The target is the phosphocarrier protein HPr from Halobacteria: MERIVEVVPDAGLHARPASQLVQAANRFDSEITVGRAGGGDAVGANSMLAVTGLSIEHGESVRITADGDDAEAALDELEALLTTPVEDEEEDSE

The starting binder is a nanobody, numbered sequentially along its chain: DVQLQASGGGSVQAGGSLRLSCVASQNLGDDWVVGWYRQVPGSQRERVALIRYDHTVYAGSVEGRFTISRDNAKNSIYLQMNNLKPEDSAVYYCRALYGSEYWGQGTQVTVSS

Structure prediction before any mutation:
Amino acid sequence: MERIVEVVPDAGLHARPASQLVQAANRFDSEITVGRAGGGDAVGANSMLAVTGLSIEHGESVRITADGDDAEAALDELEALLTTPVEDEEEDSE
Amino acid sequence: DVQLQASGGGSVQAGGSLRLSCVASQNLGDDWVVGWYRQVPGSQRERVALIRYDHTVYAGSVEGRFTISRDNAKNSIYLQMNNLKPEDSAVYYCRALYGSEYWGQGTQVTVSS
Repeated sequence: MERIVEVVPDAGLHARPASQLVQAANRFDSEITVGRAGGGDAVGANSMLAVTGLSIEHGESVRITADGDDAEAALDELEALLTTPVEDEEEDSE
Repeated sequence: DVQLQASGGGSVQAGGSLRLSCVASQNLGDDWVVGWYRQVPGSQRERVALIRYDHTVYAGSVEGRFTISRDNAKNSIYLQMNNLKPEDSAVYYCRALYGSEYWGQGTQVTVSS
């Protein structure tokens, strides 16, 4: 299952947005990958190093794939996260 | 586990309004994806509206007519439905999503022409 999502946060997939993506991906059982929508290699969404290494910036689109029983829920949460601005420097923990 | 209790459904004439409420058994953080889905028998559940922080997403068929909101102090999620149409008739479900998904029981909305 896959979804194309535009990266709205100004920081792109760096810093806080990347951390939030990785933390969210780790809350799901599905195997999740993220890559540049135009093509190229996808990386595991569970690795901060791999995600930031993509060098994806604000306004670019990513292809997110999820494989597992919770794949649709995972894509729903990750899409919502990538399409919202980063609120502040502190984030809620769950 | 998070438990969700949906209410506010009912019967209304076309053009009327209803407000659905969903109460969670615990606080939901701003970063939870919360929202409403609906289902007509024999069809898949359809996403109606989502909210995370102050960002909302609506299905095209309800945009401009429905408004999702939440009140974290009351652990509640709301769906204001205006200008209802017969095709809005369905069982409406609330969902909270944060690494796991939690569903409320359905509340029936019936819109008569």

The site centres on the HPr helix bearing Ala73, Asp76, Glu77, Ala80 and Leu81, flanked by Arg27 and Phe28 and followed by Thr84 and an acidic tail. Initially, binder Tyr37 and Arg95 engage target Asp76, binder Val33 and Arg52 cover target Ala80, and the CDR3 loop lies against target Arg27, Phe28 and Glu77. All structures and binding effects described here are computed rather than measured. Each design is compared with the reference, the best binder up to that point.

## Design 1: positions 52 and 57

Taken together, p.Arg52Ile and p.Val57Ile in CDR2 are predicted to favor binding. Ile52 keeps the arginine's contact with target Ala80 and Leu81 but cannot hydrogen-bond to Thr84. The longer Ile57 reaches target Ala80, and binder His55 gains hydrogen bonds to target Thr83. Better coverage of the helix may explain the gain, and this design becomes the reference.

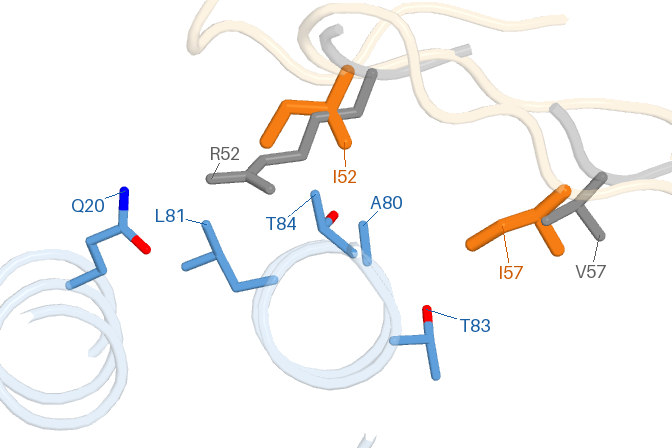
Mutations p.Arg52Ile and p.Val57Ile near target Ala80, Leu81 and Thr84, with old side chains gray, new ones orange and target residues blue. Dashes in these pictures mark polar contacts in a single prediction; the text counts only contacts that most of the models share.

## Design 2: positions 52 and 53

For the binder carrying p.Ile52Phe and p.Tyr53Arg, the modelled association is favored over the reference. The phenyl ring spans target Ala80, Leu81 and now Thr84, while Arg53 gives up the tyrosine's hydrogen bond to target Gln20 and finds no lasting partner. Binder Ile57 shifts from target Ala80 to Glu79. The ring's broader footprint may outweigh the lost bond, and both mutations are carried forward.

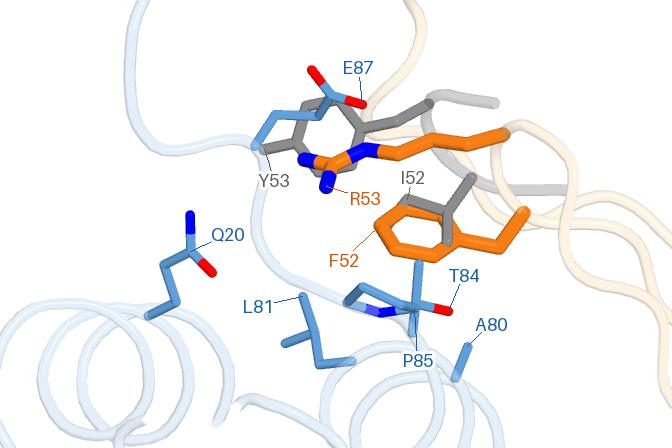
Mutations p.Ile52Phe and p.Tyr53Arg near target Gln20, Ala80, Leu81 and Thr84.

## Design 3: positions 50, 52 and 95

With p.Leu50Ile, p.Phe52Trp and p.Arg95Thr, predicted affinity falls sharply, and the binder cannot be placed reliably. In the reference, binder Leu50 and Arg95 both meet target Asp76, the arginine through a salt bridge that threonine cannot form. That loss is a plausible cause, as is crowding by tryptophan. Design 2 remains the reference.

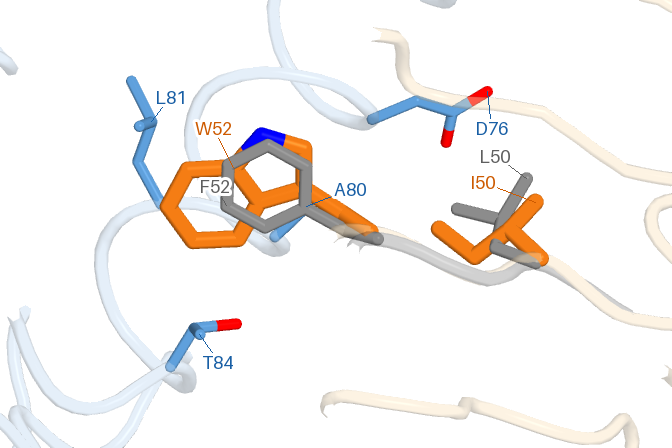
Mutations p.Phe52Trp and p.Leu50Ile, superposed on the reference pose, near target Asp76, Ala80 and Leu81.

## Design 4: positions 57 and 97

Under p.Ile57Ala and p.Leu97Val, computed binding is severely impaired, with no dependable arrangement of the complex. Both mutations shorten nonpolar side chains: Ile57 lies against target Glu79, and Leu97 in CDR3 nestles among target Phe28, Ala73 and Glu77. Smaller residues probably leave gaps, and neither is kept.

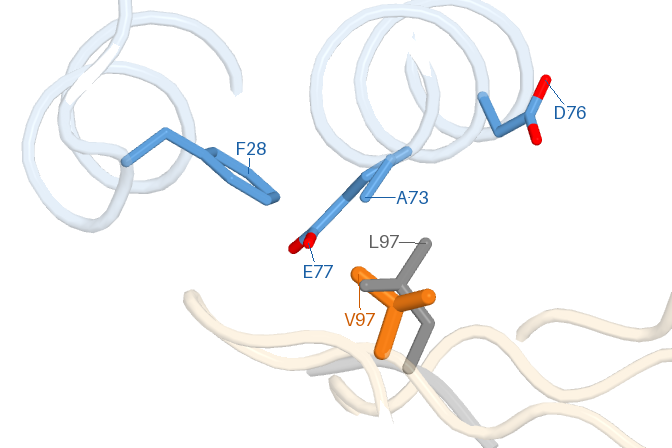
Mutation p.Leu97Val beside target Phe28, Ala73 and Glu77.

## Design 5: positions 52 and 98

In the variant with p.Phe52Arg and p.Tyr98Phe, predicted recognition of the target is essentially unchanged. Arg52 covers target Ala80 and Leu81 with its aliphatic stem and hydrogen-bonds to Thr84, apparently doing the work of the ring. Phe98 rests on target Arg27 as tyrosine does, suggesting that the hydroxyl is dispensable. Design 2 stays the reference.

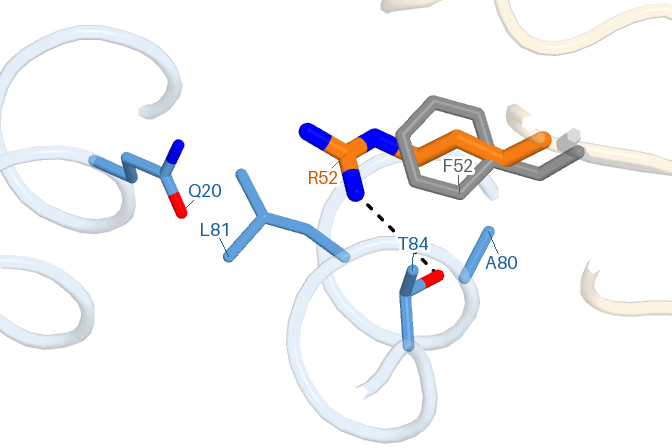
Mutation p.Phe52Arg beside target Ala80, Leu81 and Thr84.

## Design 6: positions 98 and 99

In combination, p.Tyr98Met and p.Gly99Glu appear strongly to disfavor binding, and the model yields no trustworthy complex. The reference sets Tyr98 against target Arg27 and uses the Gly99 backbone to hydrogen-bond to target Glu77. A glutamate there would add bulk and negative charge beside that carboxylate, although losing the ring may also matter. Both are discarded.

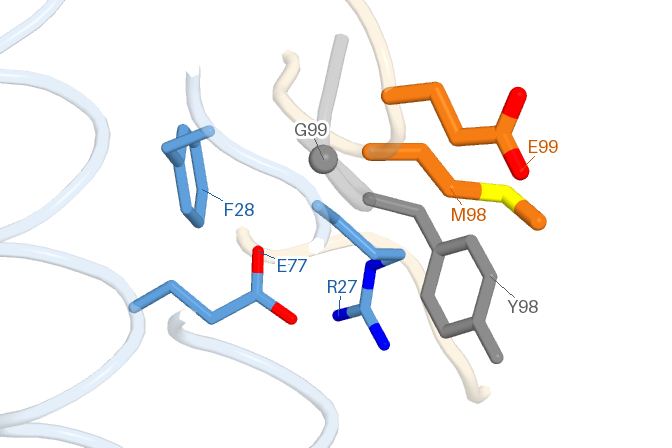
Mutations p.Tyr98Met and p.Gly99Glu near target Arg27, Phe28 and Glu77.

## Design 7: positions 52 and 95

For the binder carrying p.Phe52Leu and p.Arg95Pro, predicted association is heavily disfavored relative to the reference, and its orientation is uncertain. Leucine could plausibly cover target Ala80 and Leu81, as isoleucine does. Proline is the likelier cause, since it removes the salt bridge to target Asp76 and constrains the base of CDR3. The reference stands.

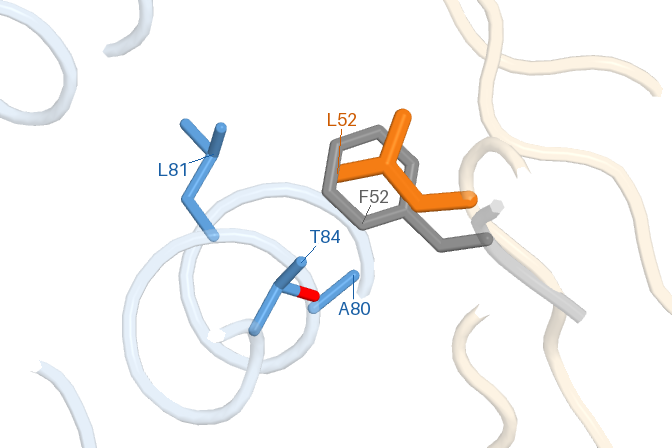
Mutation p.Phe52Leu beside target Ala80, Leu81 and Thr84.

## Design 8: positions 30, 52 and 53

With p.Asp30Asn, p.Phe52Arg and p.Arg53Tyr, predicted affinity rises markedly. The target's acidic tail joins the interface: Asn30 in CDR1 touches Asp92, Arg52 adds a salt bridge with Glu89 to its hydrogen bond with Thr84, and Tyr53 lies along Thr84, Glu89 and Asp92.

This binder differs from design 1 only by p.Asp30Asn, which isolates the benefit of that mutation in this background. Replacing a carboxylate with a neutral amide probably relieves repulsion and lets the tail approach. Design 8 becomes the reference.

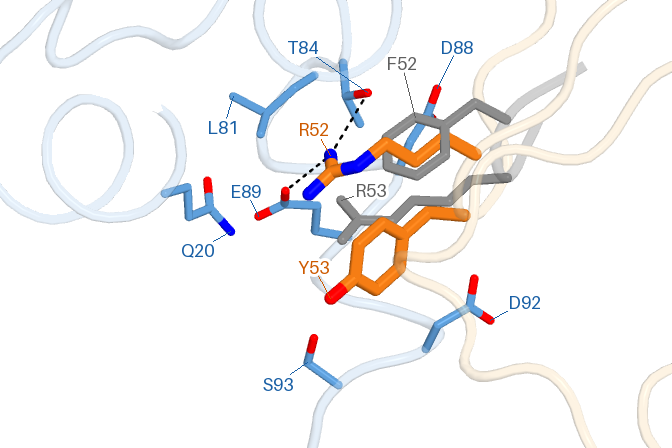
Mutations p.Phe52Arg and p.Arg53Tyr near target Thr84, Asp88, Glu89 and Asp92.

## Design 9: positions 34 and 98

Under p.Val34Leu and p.Tyr98Arg, modelled binding is improved. Binder position 34 has no persistent target contact before or after, and Arg98 takes the tyrosine's place against target Arg27, bringing like charges together. Arginines can stack, and positive charge may suit an acidic protein, but the contacts do not explain the gain. Both mutations enter the reference.

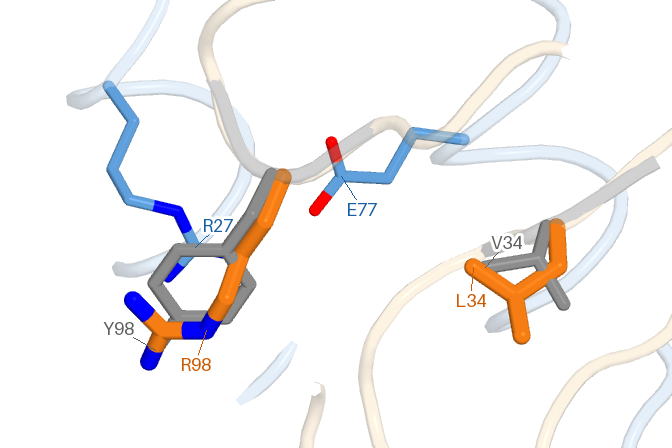
Mutations p.Tyr98Arg and p.Val34Leu, shown with target Arg27 and Glu77.

## Design 10: positions 50, 52 and 95

In the variant with p.Leu50Gly, p.Arg52Trp and p.Arg95Gln, predicted recognition is much poorer, and no credible binding mode emerges. The reference's Leu50 only grazes target Asp76, but Arg52 and Arg95 form salt bridges with target Glu89 and Asp76, respectively. Neutral replacements can supply neither, which may account for the decline. Design 9 is retained.

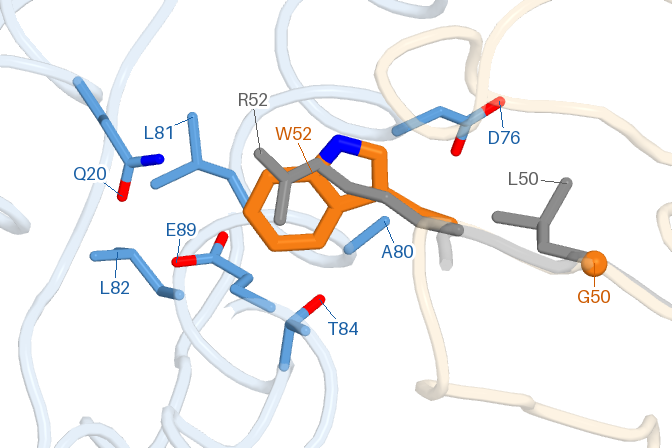
Mutations p.Arg52Trp and p.Leu50Gly, superposed on the reference pose, near target Asp76, Leu81, Thr84 and Glu89.

## Design 11: positions 53 and 54

Taken together, p.Tyr53Phe and p.Asp54Ala appear binding-neutral in the model. Phe53 keeps target Glu89 and Asp92 but releases Thr84 and Asp88. Ala54 removes a negative charge near target Glu91 and Asp92 and makes a backbone hydrogen bond to Asp92, while binder Asn30 loses its own. Gains and losses seem to cancel, and the reference is unchanged.

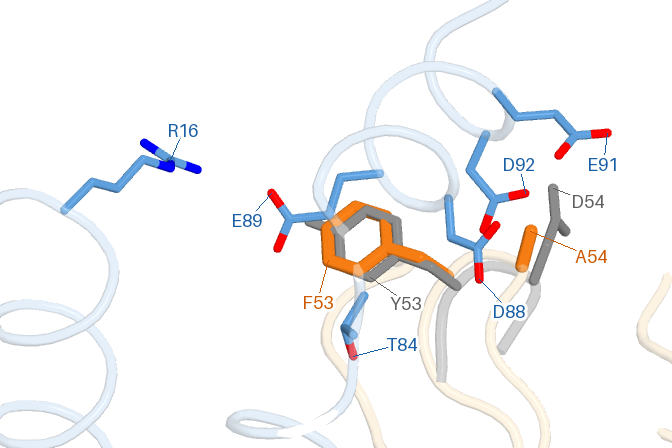
Mutations p.Tyr53Phe and p.Asp54Ala near target Asp88, Glu89, Glu91 and Asp92.

## Design 12: positions 97 and 99

For the binder carrying p.Leu97Phe and p.Gly99Met, computed association is strongly disfavored, and the docking is unreliable. Both mutations add volume where Leu97 fits against target Phe28 and Ala73 and the Gly99 backbone approaches target Glu77. Crowding is a reasonable inference, and neither is adopted.

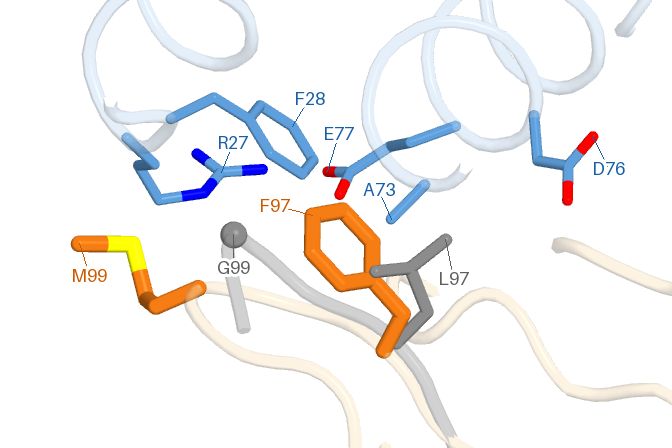
Mutations p.Leu97Phe and p.Gly99Met, superposed on the reference pose, near target Phe28, Ala73 and Glu77.

## Design 13: positions 50 and 53

With p.Leu50Asn and p.Tyr53Lys, predicted affinity falls steeply. Asn50, like leucine, merely brushes target Asp76. Lys53 retains target Thr84 but none of the tyrosine's tail contacts; binder Asn30 also loses target Asp92, and binder Arg52 its bridge to target Glu89. Positive charge seems a poor substitute for a ring in holding the tail. The reference stands.

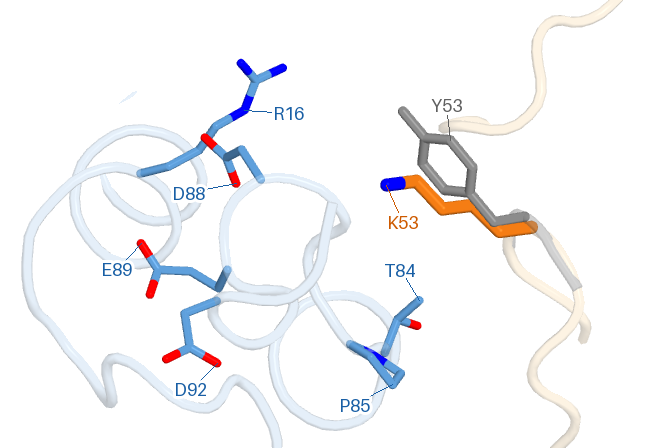
Mutation p.Tyr53Lys near target Thr84, Asp88, Glu89 and Asp92.

## Design 14: positions 30 and 52

Under p.Asn30Arg and p.Arg52His, modelled binding is impaired. Arg30 finds no stable partner where asparagine hydrogen-bonds to target Asp92. His52 hydrogen-bonds to target Thr84 and the Ala80 backbone, but lacks the arginine's contact with Leu81 and salt bridge with Glu89. A looser grip on the tail probably outweighs the new bond, and both mutations are dropped.

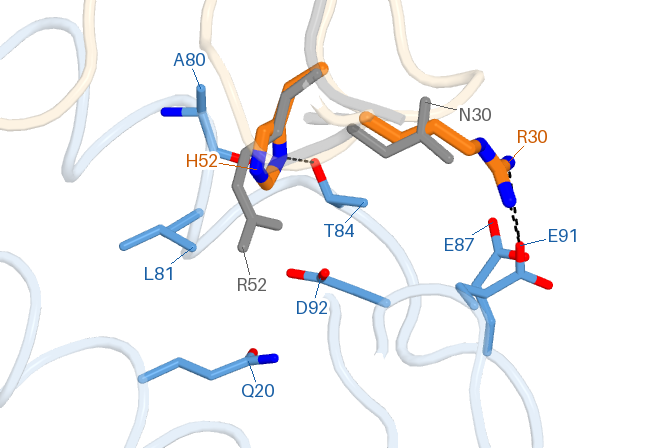
Mutations p.Arg52His and p.Asn30Arg near target Ala80, Thr84 and Asp92.

## Design 15: positions 53, 97 and 98

In the variant with p.Tyr53Arg, p.Leu97Phe and p.Arg98His, predicted recognition is far poorer, leaving the binder's position unresolved. The mutations remove the ring that meets the target's tail, enlarge the residue beside target Phe28 and shorten the one against target Arg27. Their effects cannot be separated, although Phe97 recurs from design 12. None is kept.

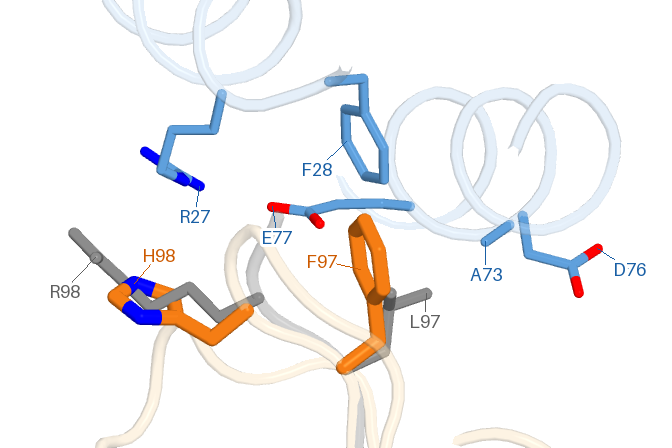
Mutations p.Leu97Phe and p.Arg98His, superposed on the reference pose, near target Arg27, Phe28 and Glu77.

## Design 16: positions 30, 97 and 98

In combination, p.Asn30Asp, p.Leu97Ser and p.Arg98Tyr are predicted to disfavor binding greatly, and no convincing complex forms. Asp30 restores negative charge near target Asp92, and Tyr98 returns opposite target Arg27. Both occur in earlier well-defined complexes, so suspicion falls on Ser97, which is too small and polar to replace leucine against target Phe28. The reference is unchanged.

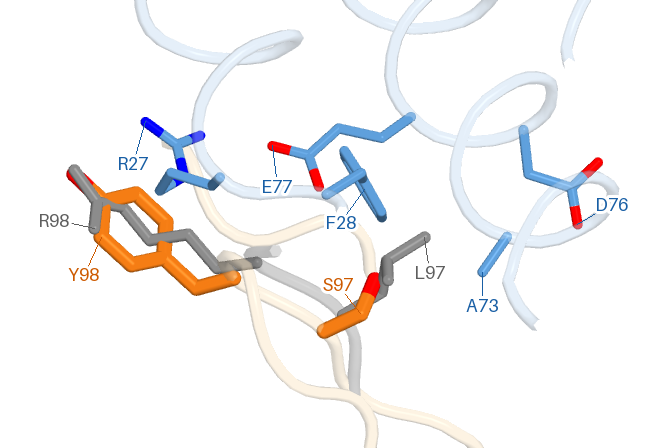
Mutations p.Leu97Ser and p.Arg98Tyr near target Arg27, Phe28 and Ala73.

## Design 17: positions 53, 57 and 101

For the binder carrying p.Tyr53Phe, p.Ile57Val and p.Glu101Asp, predicted association is far weaker than for the reference. The binder shifts: Phe53 exchanges the tyrosine's partners for target Glu87, Val57 leaves target Glu79 and Ala80, and Asp101 settles closer to target Ala73. Hydrogen bonds from binder Asn30 to target Asp92 and binder Tyr37 to target Asp76 disappear. Small changes seem jointly to unseat the interface, and all are discarded.

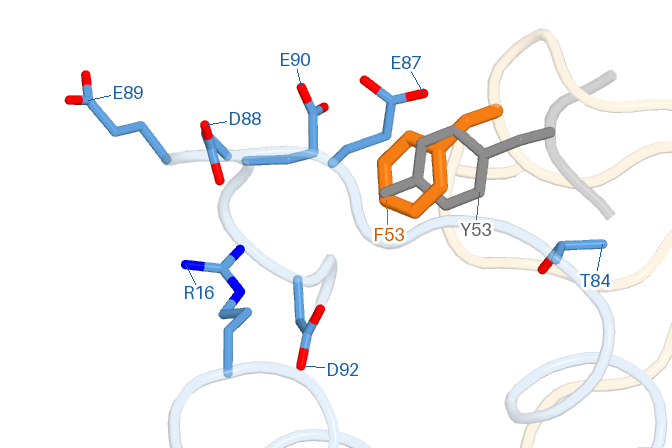
Mutation p.Tyr53Phe near target Thr84, Glu87, Glu89 and Asp92.

## Design 18: positions 53, 95 and 98

With p.Tyr53Phe, p.Arg95Thr and p.Arg98Tyr, computed affinity falls sharply. Tyr98 still meets target Arg27, but Thr95 loses target Asp76 altogether, Phe53 keeps only target Glu89, and binder Asn30 releases target Asp92. The missing salt bridge and looser tail probably both contribute, and the reference stands.

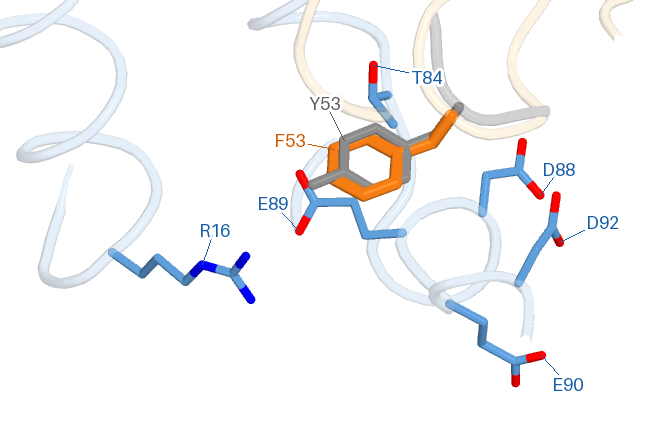
Mutation p.Tyr53Phe near target Thr84, Asp88, Glu89 and Asp92.

## What the target asks of a binder

The best binder is design 9, which carries p.Asp30Asn, p.Val34Leu, p.Val57Ile and p.Tyr98Arg and is predicted to bind far better than the starting nanobody, through a confidently modelled interface: DVQLQASGGGSVQAGGSLRLSCVASQNLGNDWVLGWYRQVPGSQRERVALIRYDHTIYAGSVEGRFTISRDNAKNSIYLQMNNLKPEDSAVYYCRALRGSEYWGQGTQVTVSS

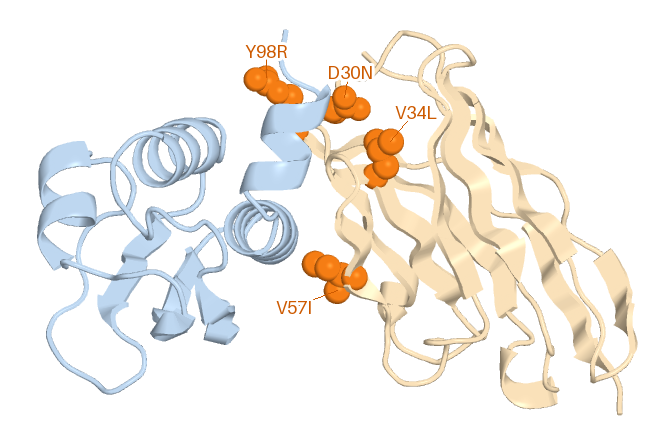
The final complex, with the target pale blue, the binder pale orange and side chains that differ from the start as orange spheres.

On the helix, the predictions favor binder Arg95 paired with target Asp76, supported by binder Tyr37 and Arg47. They also favor a mid-sized nonpolar Leu97 against target Phe28, and Gly99, whose backbone bonds to target Glu77. Every design altering position 95, 97 or 99 fares much worse, though always alongside other mutations. Binder Ile57 covers target Glu79 and Ala80, His55 bonds to target Thr83, and position 98 accepts arginine or an aromatic ring against target Arg27.

Toward the acidic tail, the predictions favor a neutral amide at binder position 30, tyrosine at 53, and arginine at 52, which combines nonpolar contact with a salt bridge to target Glu89. They argue against an acid at 30, smaller residues at 57, any side chain at 99, and exchanging a well-fitted residue for a positive one merely because the target is acidic.